Interviewer: We have an 83-residue minibinder against a molybdenum cofactor guanylyltransferase from Aurantimonadaceae, possibly just one domain of it.

The target sequence is MRVAAVILAGGRGSRLSADRPKPLVELRGRPLVAHVLDRLALPFAPILISAADPAAFAGLDLPIVSDRVPDFQGPLAGLDAAAAFLRREEPGATHLLSLPGDTPFLPPDIAARLGAAGGEGPRLASFAGRLQPVAALWPLPALDELADHLSTASDRSLLGFAHRFGFEDIPFAPSAEAPRGDPFFNVNTPEELAEARAWISR

The starting binder is ELTAKKALAIYEFYKDNVDAWKEVIEDLKKKGLPKAKKYYKKQGRNFGKYKTSEELRKYLVKLYKEYKKEEIYYYKLYLELSQ

This is the structural model for those sequences.
């Protein structure tokens, strides 16, 4: 199993910042996405950024993929773009790990926990009974079905696509390093950014 | 339920990761810290928080050993389940 990764960096501004994509909002002088990248224990290349605005992410010096088709929107479009990149540039990759760009307390062992599940289908992280569909491991052959799914399915969510194959729910334990014990604590508001600032580096 | 097939798949995951972490460690030796950081950042890995080659090497060796322990465990389990 050779696992590439993609940070699904999403769209433009948010309640947190009108001027920049949320993953580029700074936490202790570094972008949220940089905290995600610092924590990730993954020995394989590449780690990709999926972004609607590639120019905003140029300073990260990472390979950036943009949605290939304007009609394909949301996180599945990012997954499709990443899969297309890998077929062209990394034909040895067998799996794609998707990750959020706004979870600065990401479990460092997420690739190991999802990879060691032992099933043949997608593996989705969960915490406290809640699925985290952006934090998932996808067999690359499953991603060959994205174009058909995006053109025919009524449910275009990551979870809707995962249901196409039957997926494993991989529960993660509470983290002593994260607000509310939640290793998937995401930063959406100024209040959550302040909370994250108090916990990061503890 | 853990089957021989599932144990083999988990073993193969850890084996490939062990080989990949070993390659990262050898590349650090060859390049030294500044070049290794620059090279891995362009490959999508960020080791920026490590100040010395020794700090980064200790982290990578710790990961390698943890993965190697799991590789050995799941191979033995695969053999056991295949009897």
């Amino acid at each position: 199993m050779r696992v590439a990764a993609v940070i699904l960096a999403g769209g433009r501004g948010s309640r947190l910042s009108a001027d920049r994509p949320k993953p580029l909002v700074e936490l202790r002088g570094r972008p949220l996405v940089a905290h995600v990248l610092d924590r990730l224990a993954l020995p394989f290349a590449p780690i990709l950024i999926s972004a609607a605005d590639p120019a905003a992410f140029a300073g990260l010096d990472l390979p950036i993929v943009s949605d290939r088709v304007p009609d394909f929107q949301g996180p599945l479009a990012g997954l499709d773009a990443a899969a297309a990149f890998l077929r062209r540039e990394e034909p040895g990759a067998t799996h794609l790990l998707s990750l959020p760009g706004d979870t600065p307390f990401l479990p460092p062992d997420i690739a190991a926990r999802l990879g060691a599940a032992g099933g043949e289908g997608p593996r989705l992280a969960s915490f406290a009974g809640r699925l985290q569909p952006v934090a998932a491991l996808w067999p690359l052959p499953a991603l060959d079905e994205l174009a058909d799914h995006l053109s025919t399915a009524s449910d275009r969510s990551l979870l809707g696509f995962a249901h196409r194959f039957g997926f494993e729910d991989i529960p993660f334990a509470p983290s002593a390093e994260a607000p509310r014990g939640d290793p998937f604590f995401n930063v959406n508001t100024p209040e959550e950014l302040a909370e994250a600032r108090a916990w990061i580096s503890r | 339920e853990l089957t021989a097939k599932k144990a083999l798949a988990i073993y193969e995951f850890y084996k490939d990761n062990v080989d990949a972490w070993k390659e990262v460690i050898e590349d650090l030796k060859k390049k030294g810290l500044p070049k290794a950081k620059k090279y891995y950042k362009k490959q999508g890995r960020n080791f920026g928080k490590y100040k010395t080659s020794e700090e980064l090497r200790k982290y990578l060796v710790k990961l390698y050993k943890e993965y190697k322990k799991e590789e050995i465990y799941y191979y033995k389990l695969y053999l056991e389940l295949s009897q």

How does it sit?

Designer: Its first helix lies across a largely nonpolar patch. Binder Ile10, Phe13 and Tyr14 meet a target helix around Ala116, while binder Asn17, Ala20 and Trp21 cover the target loop from Ala41 to Phe44. The binder's Arg45 and Asn46 add hydrogen bonds from a loop, and its third helix contributes Leu63 and Tyr67. All structures and binding outcomes here are computed rather than measured.

Interviewer: With that as the template, what does Glu12→Ser/Asp16→Leu do?

Designer: The modelled interface deteriorates sharply, and no reliable pose emerges. Binder Glu12 only grazes target Met1, but Asp16 hydrogen-bonds to that residue's backbone. Leucine's side chain cannot do so, which may matter, although the two replacements are not separated.

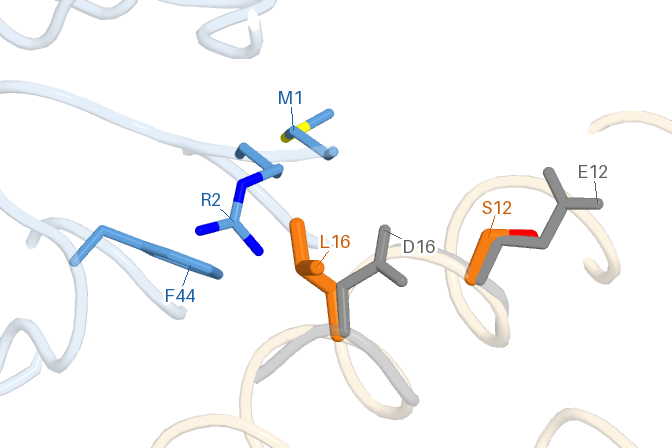
Asp16→Leu and Glu12→Ser overlaid on the template's pose near target Met1, Arg2 and Phe44, with old side chains gray, new ones orange and target residues blue. In every panel, a dashed line is a polar contact in that particular model; some don't hold up in repeat predictions, and the text doesn't count them.

Interviewer: What about Gly44→Asn/Tyr59→Phe?

Designer: This is a far poorer predicted binder, with no dependable placement. In the template, binder Gly44 brushes target Ile47 and Leu62, and binder Tyr59 brushes target Ala41. Glycine allows tight turns and close backbone approaches, so a side chain there might disturb the loop.

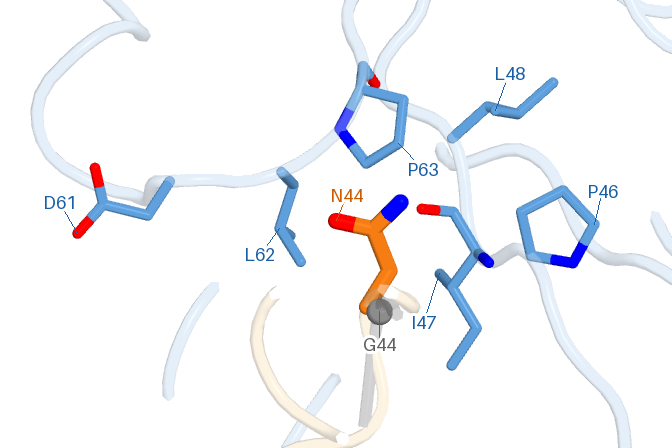
Gly44→Asn overlaid on the template's pose near target Ile47 and Leu62.

Interviewer: And Ala20→Lys/Asn46→His?

Designer: It underperforms badly in silico, leaving the pose uncertain. Binder Ala20 rests on target Pro43 and Phe44, a nonpolar spot that may not suit a long, charged lysine. Binder Asn46 touches target Leu37 and hydrogen-bonds to Asp38, and a histidine ring might fit differently. Either could be responsible.

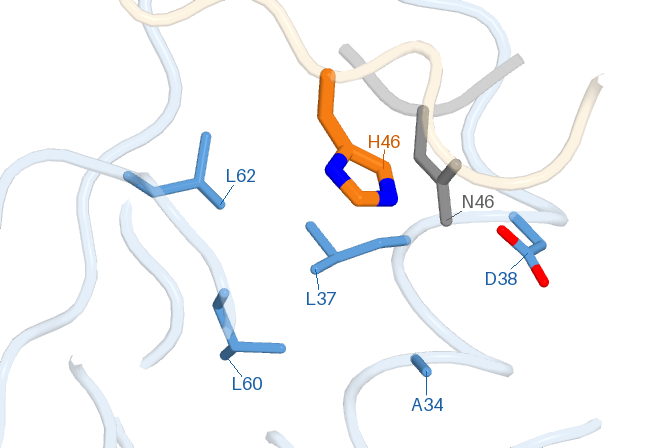
Asn46→His near target Leu37 and Asp38.

Interviewer: How does Ala9→Glu fare alone?

Designer: The modelled interface deteriorates. The binder's alanine skims target Gly118, and the glutamate skims Gly119 instead, without finding a charged partner. Elsewhere, binder Arg45 leaves target Phe44 and gains a hydrogen bond to the Leu42 backbone. These small changes do not clearly explain the decline.

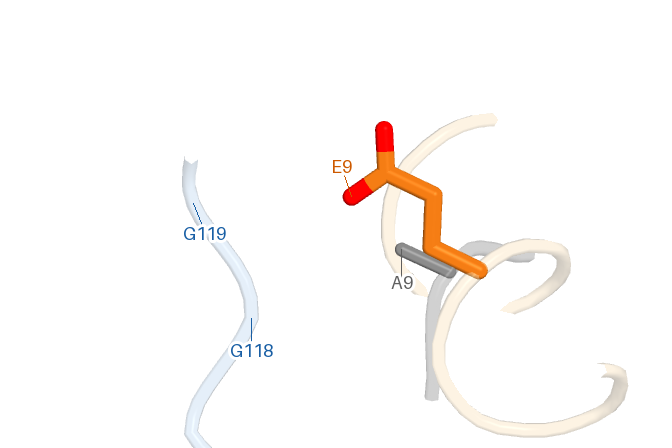
Ala9→Glu beside target Gly118 and Gly119.

Interviewer: What happens with Phe13→Leu/Arg45→Glu?

Designer: The variant is a much poorer predicted binder and cannot be placed with confidence. Binder Phe13 spans target Met1, Ala112, Gly115 and Ala116, a surface leucine would probably cover less fully. Binder Arg45 lies against target Pro43 and Phe44 and hydrogen-bonds to the Pro43 backbone. Glutamate reverses its charge and cannot donate to a carbonyl, so both replacements are plausible causes.

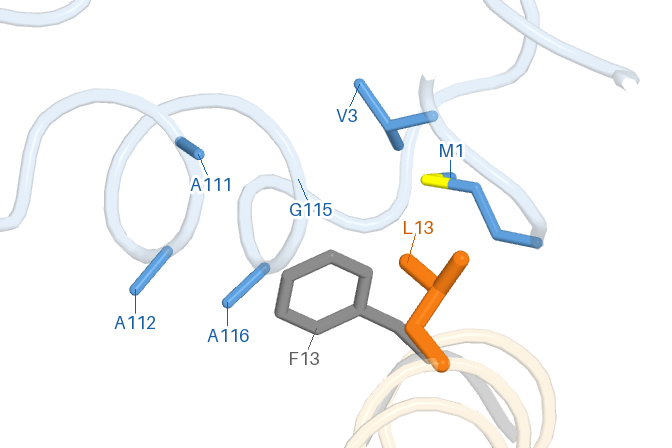
Phe13→Leu overlaid on the template's pose near target Met1, Ala112, Gly115 and Ala116.

Interviewer: What does Asn17→Ile do?

Designer: The modelled interface is about as good as before, so the template stays. Isoleucine keeps the contact with target Phe44 and adds Ala112. Meanwhile, binder Phe13 trades target Ala116 for Val3, and binder Arg45 comes off target Phe44. The position tolerates a hydrophobic side chain, but gains and losses seem to cancel.

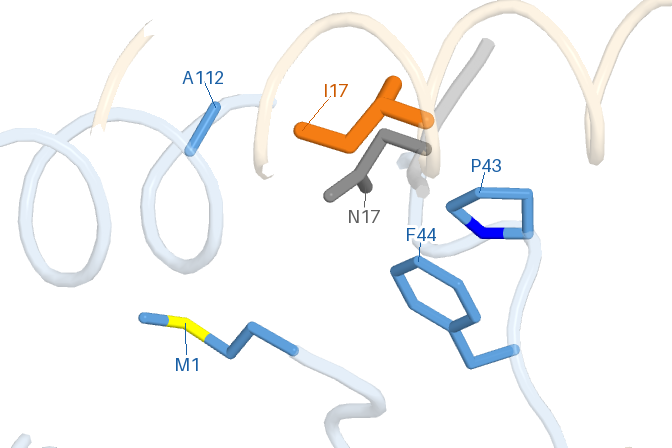
Asn17→Ile near target Phe44 and Ala112.

Interviewer: And Glu12→Ser/Tyr14→Phe/Tyr67→Lys?

Designer: It underperforms in silico, and the binder shifts. Its Ser12 makes no stable contact, and position 14 moves from target Ala116 to Asp109 and Ala112. Position 67 leaves target Ala112, with the lysine touching Ala41 and hydrogen-bonding to the Arg39 backbone. Binder Ile10 and Phe13 gain contacts, but Lys6 loses its hold on target Ala117, Gly118 and Glu168. The new arrangement apparently does not repay those losses.

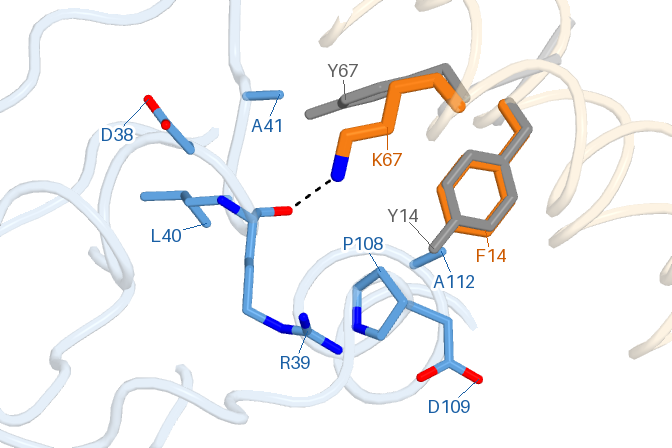
Tyr67→Lys and Tyr14→Phe near target Arg39, Ala41, Asp109 and Ala112, with the old binder overlaid on the new pose.

Interviewer: What about Ala20→Gly/Lys41→Arg/Leu63→Gln?

Designer: The modelled interface improves, and this becomes the template. Where binder Lys41 leans on target Asp61, arginine hydrogen-bonds to the backbone of target Leu60, a job its guanidinium group suits. Binder Gly20 withdraws somewhat from target Pro43 and Phe44, and Gln63 from target Ala41. Binder Asn17 now reaches target Pro43, while Lys6 loses its salt bridge to target Glu168. The new hydrogen bond may help, but no single replacement can take the credit.

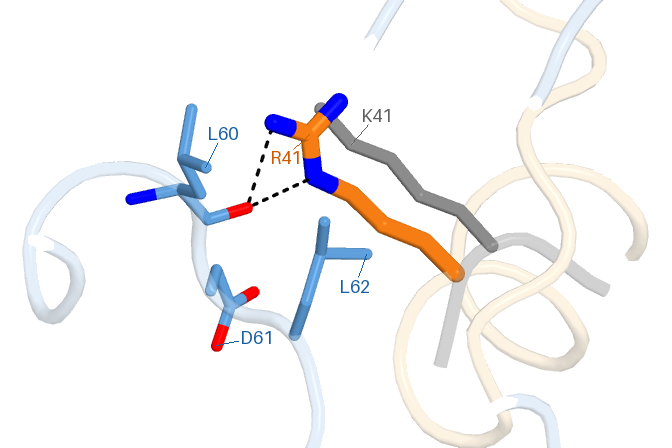
Lys41→Arg beside target Leu60, Asp61 and Leu62.

Interviewer: On that template, how does Phe13→Trp/Gly20→Arg/Lys42→Arg fare?

Designer: It is a poorer predicted binder, with a shifted pose. Binder Trp13 keeps target Ala112 and Gly115 and adds Ala111, but loses Met1 and Ala116. Binder Arg20 covers target Pro43 and Phe44, yet brings its positive charge near target Arg2. Position 42 gives up faint contacts with target Asp61 and Pro63, and binder Asp16 loses its hydrogen bond. Extra bulk and repulsion could both displace the helix.

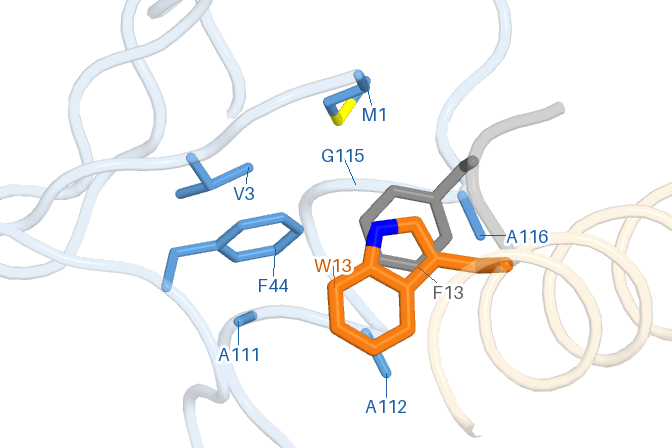
Phe13→Trp near target Met1, Ala111, Ala112, Gly115 and Ala116.

Interviewer: What happens with Tyr59→His/Tyr67→Leu?

Designer: The modelled interface deteriorates severely, with no trustworthy pose. In the template, binder Tyr59 grazes target Leu40 and Ala41, and binder Tyr67 rests on target Ala112. Leucine may be too short to reach, or the replacements might unsettle the binder's own helical packing.

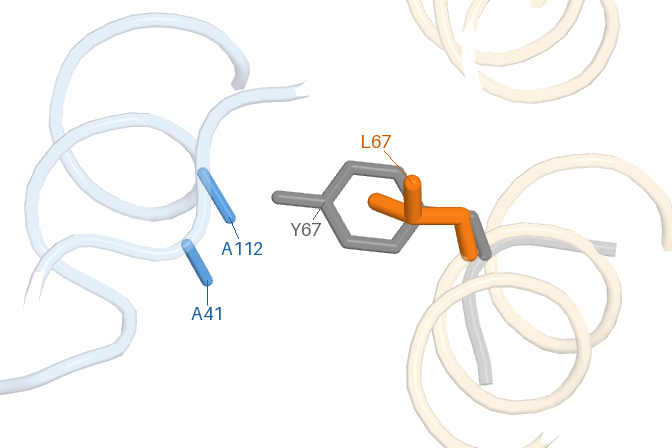
Tyr67→Leu overlaid on the template's pose near target Ala41 and Ala112.

Interviewer: And Ala9→Leu/Glu12→Asn/Arg45→Leu?

Designer: This variant underperforms by a wide margin in silico. Binder Leu9 gains target Ala116, while Asn12 has no lasting contact. Binder Arg45 hydrogen-bonds to the target Pro43 backbone and lies against Pro43 and Ile47, whereas leucine only brushes that loop. Binder Asn46 also loses target Asp38, and Tyr67 loses target Ala112. Again, arginine's reach and hydrogen bonding look useful, though they are not tested alone.

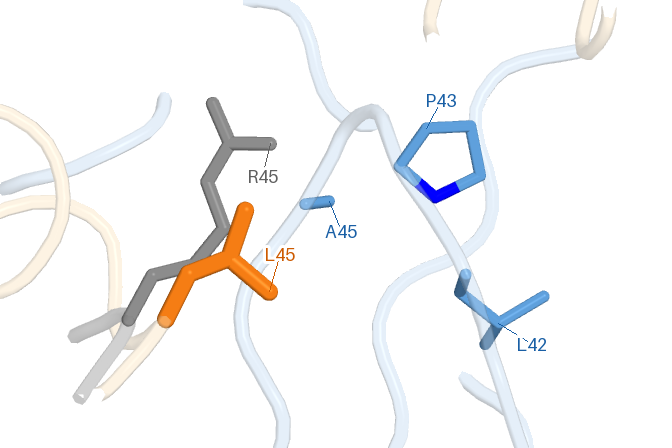
Arg45→Leu near target Leu42, Pro43 and Ala45, with the old binder overlaid on the new pose.

Interviewer: What does Asp19→Glu do?

Designer: It performs about equally in silico and is not carried forward. Neither side chain makes a steady contact with the target, so lengthening this acid has little obvious effect. A salt bridge appears between binder Arg41 and target Asp61 without a clear overall gain.

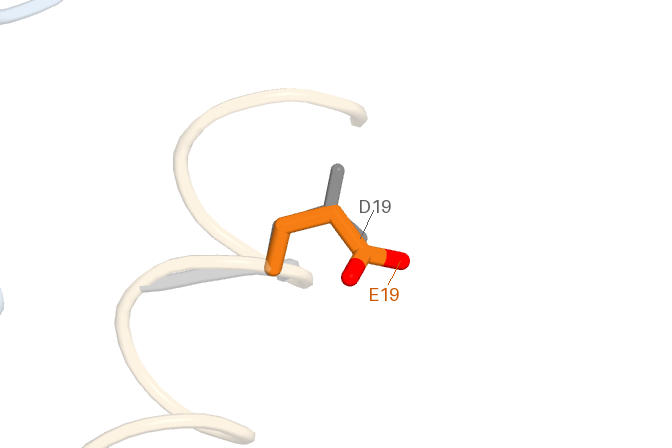
Asp19→Glu, with no target residue near enough to show.

Interviewer: How about Trp21→Phe/Gln43→Trp?

Designer: The result is a far poorer predicted binder whose position is unresolved. Binder Trp21 covers target Ala41, Leu42 and Pro43, and phenylalanine offers less ring surface. Binder Gln43 sits against target Ala45, with a backbone-to-backbone hydrogen bond to target Ile47. A bulky tryptophan might obstruct that close approach.

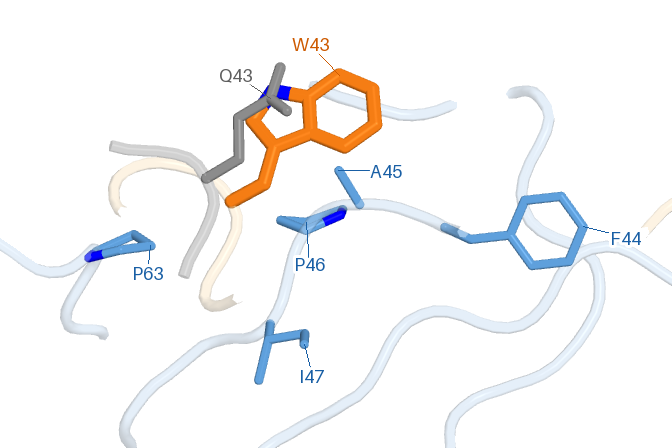
Gln43→Trp overlaid on the template's pose near target Ala45, Pro46 and Ile47.

Interviewer: And Tyr14→Phe/Gln43→Ala?

Designer: The modelled interface deteriorates markedly. Binder Phe14 keeps target Ala116 and adds Ala112, but Ala43 only skims target Ala45 to Ile47, without the backbone hydrogen bond. Binder Phe13, Asn46 and Tyr67 also lose target Ala116, Asp38 and Ala112, respectively. The loosening is widespread and could stem from either replacement.

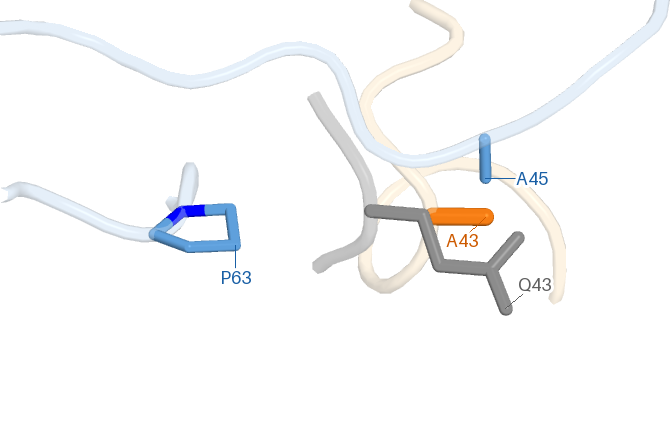
Gln43→Ala near target Ala45 and Pro63.

Interviewer: What about Asp16→Glu/Tyr59→Phe?

Designer: It is a comparable predicted binder, so the template stands. Binder Glu16 exchanges the hydrogen bond to target Met1 for a salt bridge with Arg2 and contact with Phe44. Binder Phe59 settles against target Ala41. Binder Lys49 meets target Asp38 as Asn46 loses its bond there. Since Phe59 is tolerated here, Gly44→Asn becomes the likelier cause of the earlier decline.

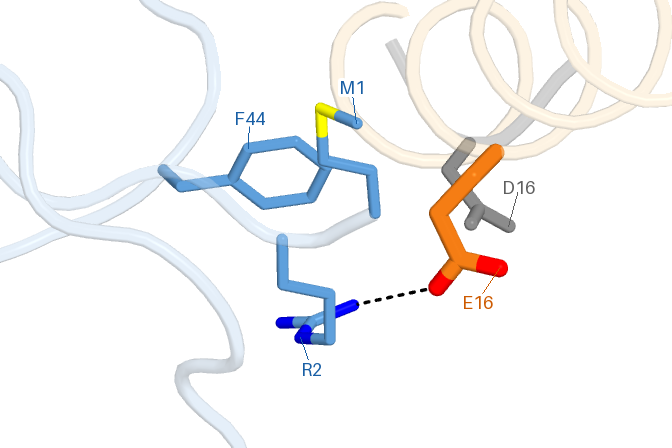
Asp16→Glu near target Met1, Arg2 and Phe44.

Interviewer: How does Asn17→Met/Gln43→Asn fare?

Designer: It outperforms the template in silico and takes its place. Binder Met17 keeps target Pro43 and Phe44, nonpolar partners that should suit a flexible, hydrophobic chain. Binder Asn43 only grazes target Ala45 and Pro46, but the backbone hydrogen bond to target Ile47 passes to binder Gly44. Binder Lys6 regains its salt bridge with target Glu168, while Asn46 loses its bond to target Asp38, which therefore seems dispensable. Which replacement matters more is unclear.

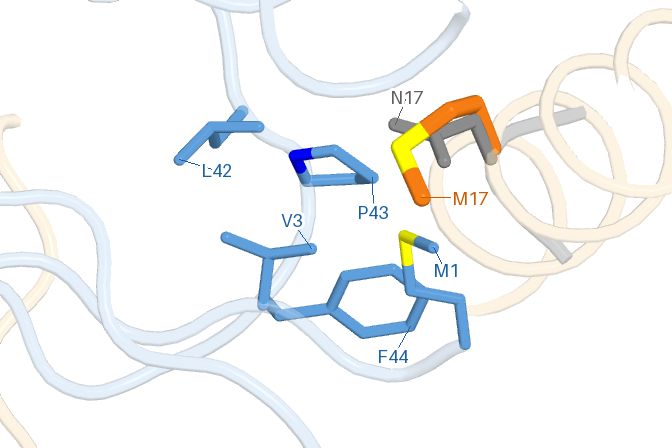
Asn17→Met near target Leu42, Pro43 and Phe44.

Interviewer: What does Val24→Ile do?

Designer: The modelled interface improves, making this the new template. Both side chains touch target Pro43, and isoleucine's extra carbon may fill that space better. The binder loop also rearranges. Its Arg45 switches from the backbone of target Pro43 to that of Leu42 and lies against Ile47, while its Asn46 hydrogen-bonds to the target Leu60 backbone. Part of the benefit may thus be indirect.

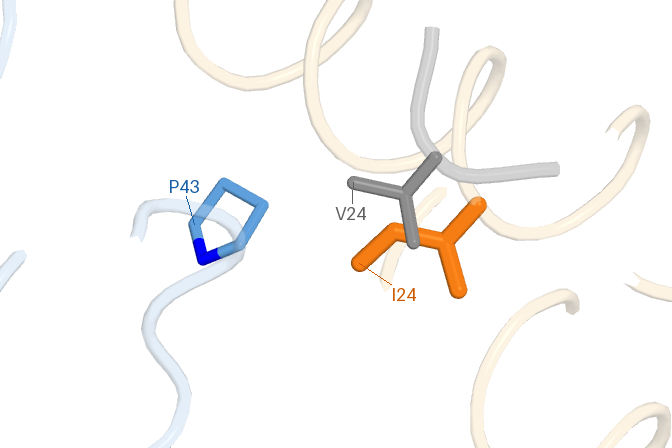
Val24→Ile beside target Pro43.

Interviewer: And Arg45→Asp/Asn46→Ile/Lys49→Arg?

Designer: It underperforms heavily in silico, and the pose moves. Binder Arg49 preserves the salt bridge to target Asp38, but Asp45 and Ile46 make no stable contacts, forfeiting the hydrogen bonds to target Leu42 and Leu60. Binder Gly44 loses its bond to target Ile47, and Arg41 leaves target Asp61. Removing both side-chain donors probably releases the loop.

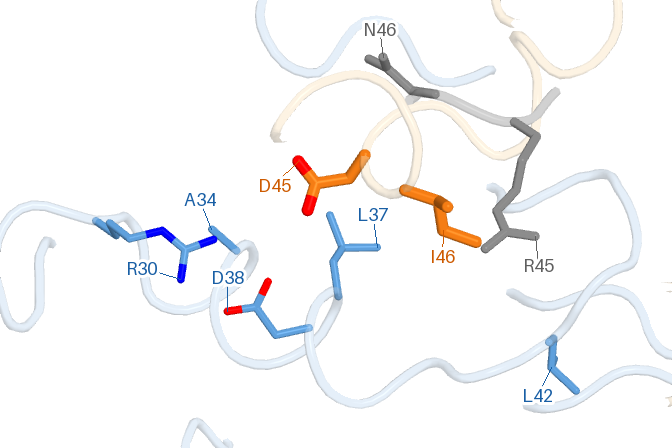
Arg45→Asp and Asn46→Ile near target Leu37, Asp38 and Leu42, with the old binder overlaid on the new pose.

Interviewer: Which design comes out best overall?

Designer: The one carrying Asn17→Met/Ala20→Gly/Val24→Ile/Lys41→Arg/Gln43→Asn/Leu63→Gln. It is a far better predicted binder than the start, with a confidently modelled interface.

Its sequence is ELTAKKALAIYEFYKDMVDGWKEIIEDLKKKGLPKAKKYYRKNGRNFGKYKTSEELRKYLVKQYKEYKKEEIYYYKLYLELSQ

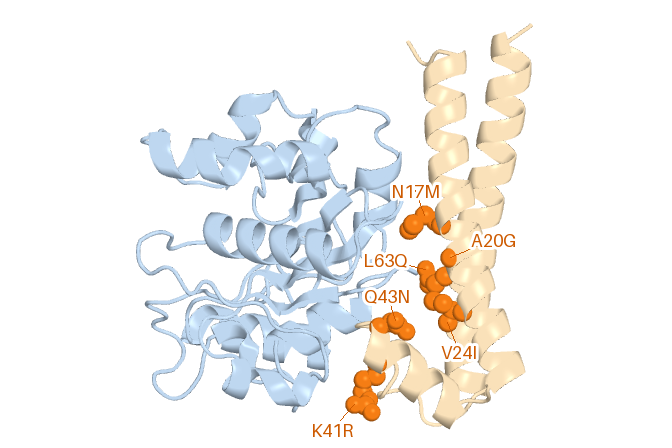
The final complex, with the target pale blue, the binder pale orange and side chains that differ from the start as orange spheres.

Interviewer: What does this target want from a binder?

Designer: The predictions favor nonpolar coverage from the first helix. Binder Ile10, Phe13 and Tyr14 gather around target Ala116, while Met17, Trp21 and Ile24 surround target Pro43. Tyr67 adds an aromatic contact with target Ala112, and an acid at binder position 16 engages target Met1 or Arg2.

They also favor a binder loop that hydrogen-bonds to the target's backbone, through Gly44 to Ile47, Arg45 to Leu42 and Asn46 to Leu60. Positive side chains at binder positions 41 and 49 face target Asp61 and Asp38.

They disfavor glutamate at binder position 9, long positive side chains at 20, resizing Phe13 or Trp21, and replacing Gly44, Arg45, Asn46 or Tyr67. Apart from position 9, those warnings rest on combined replacements, so each individual contribution remains an inference.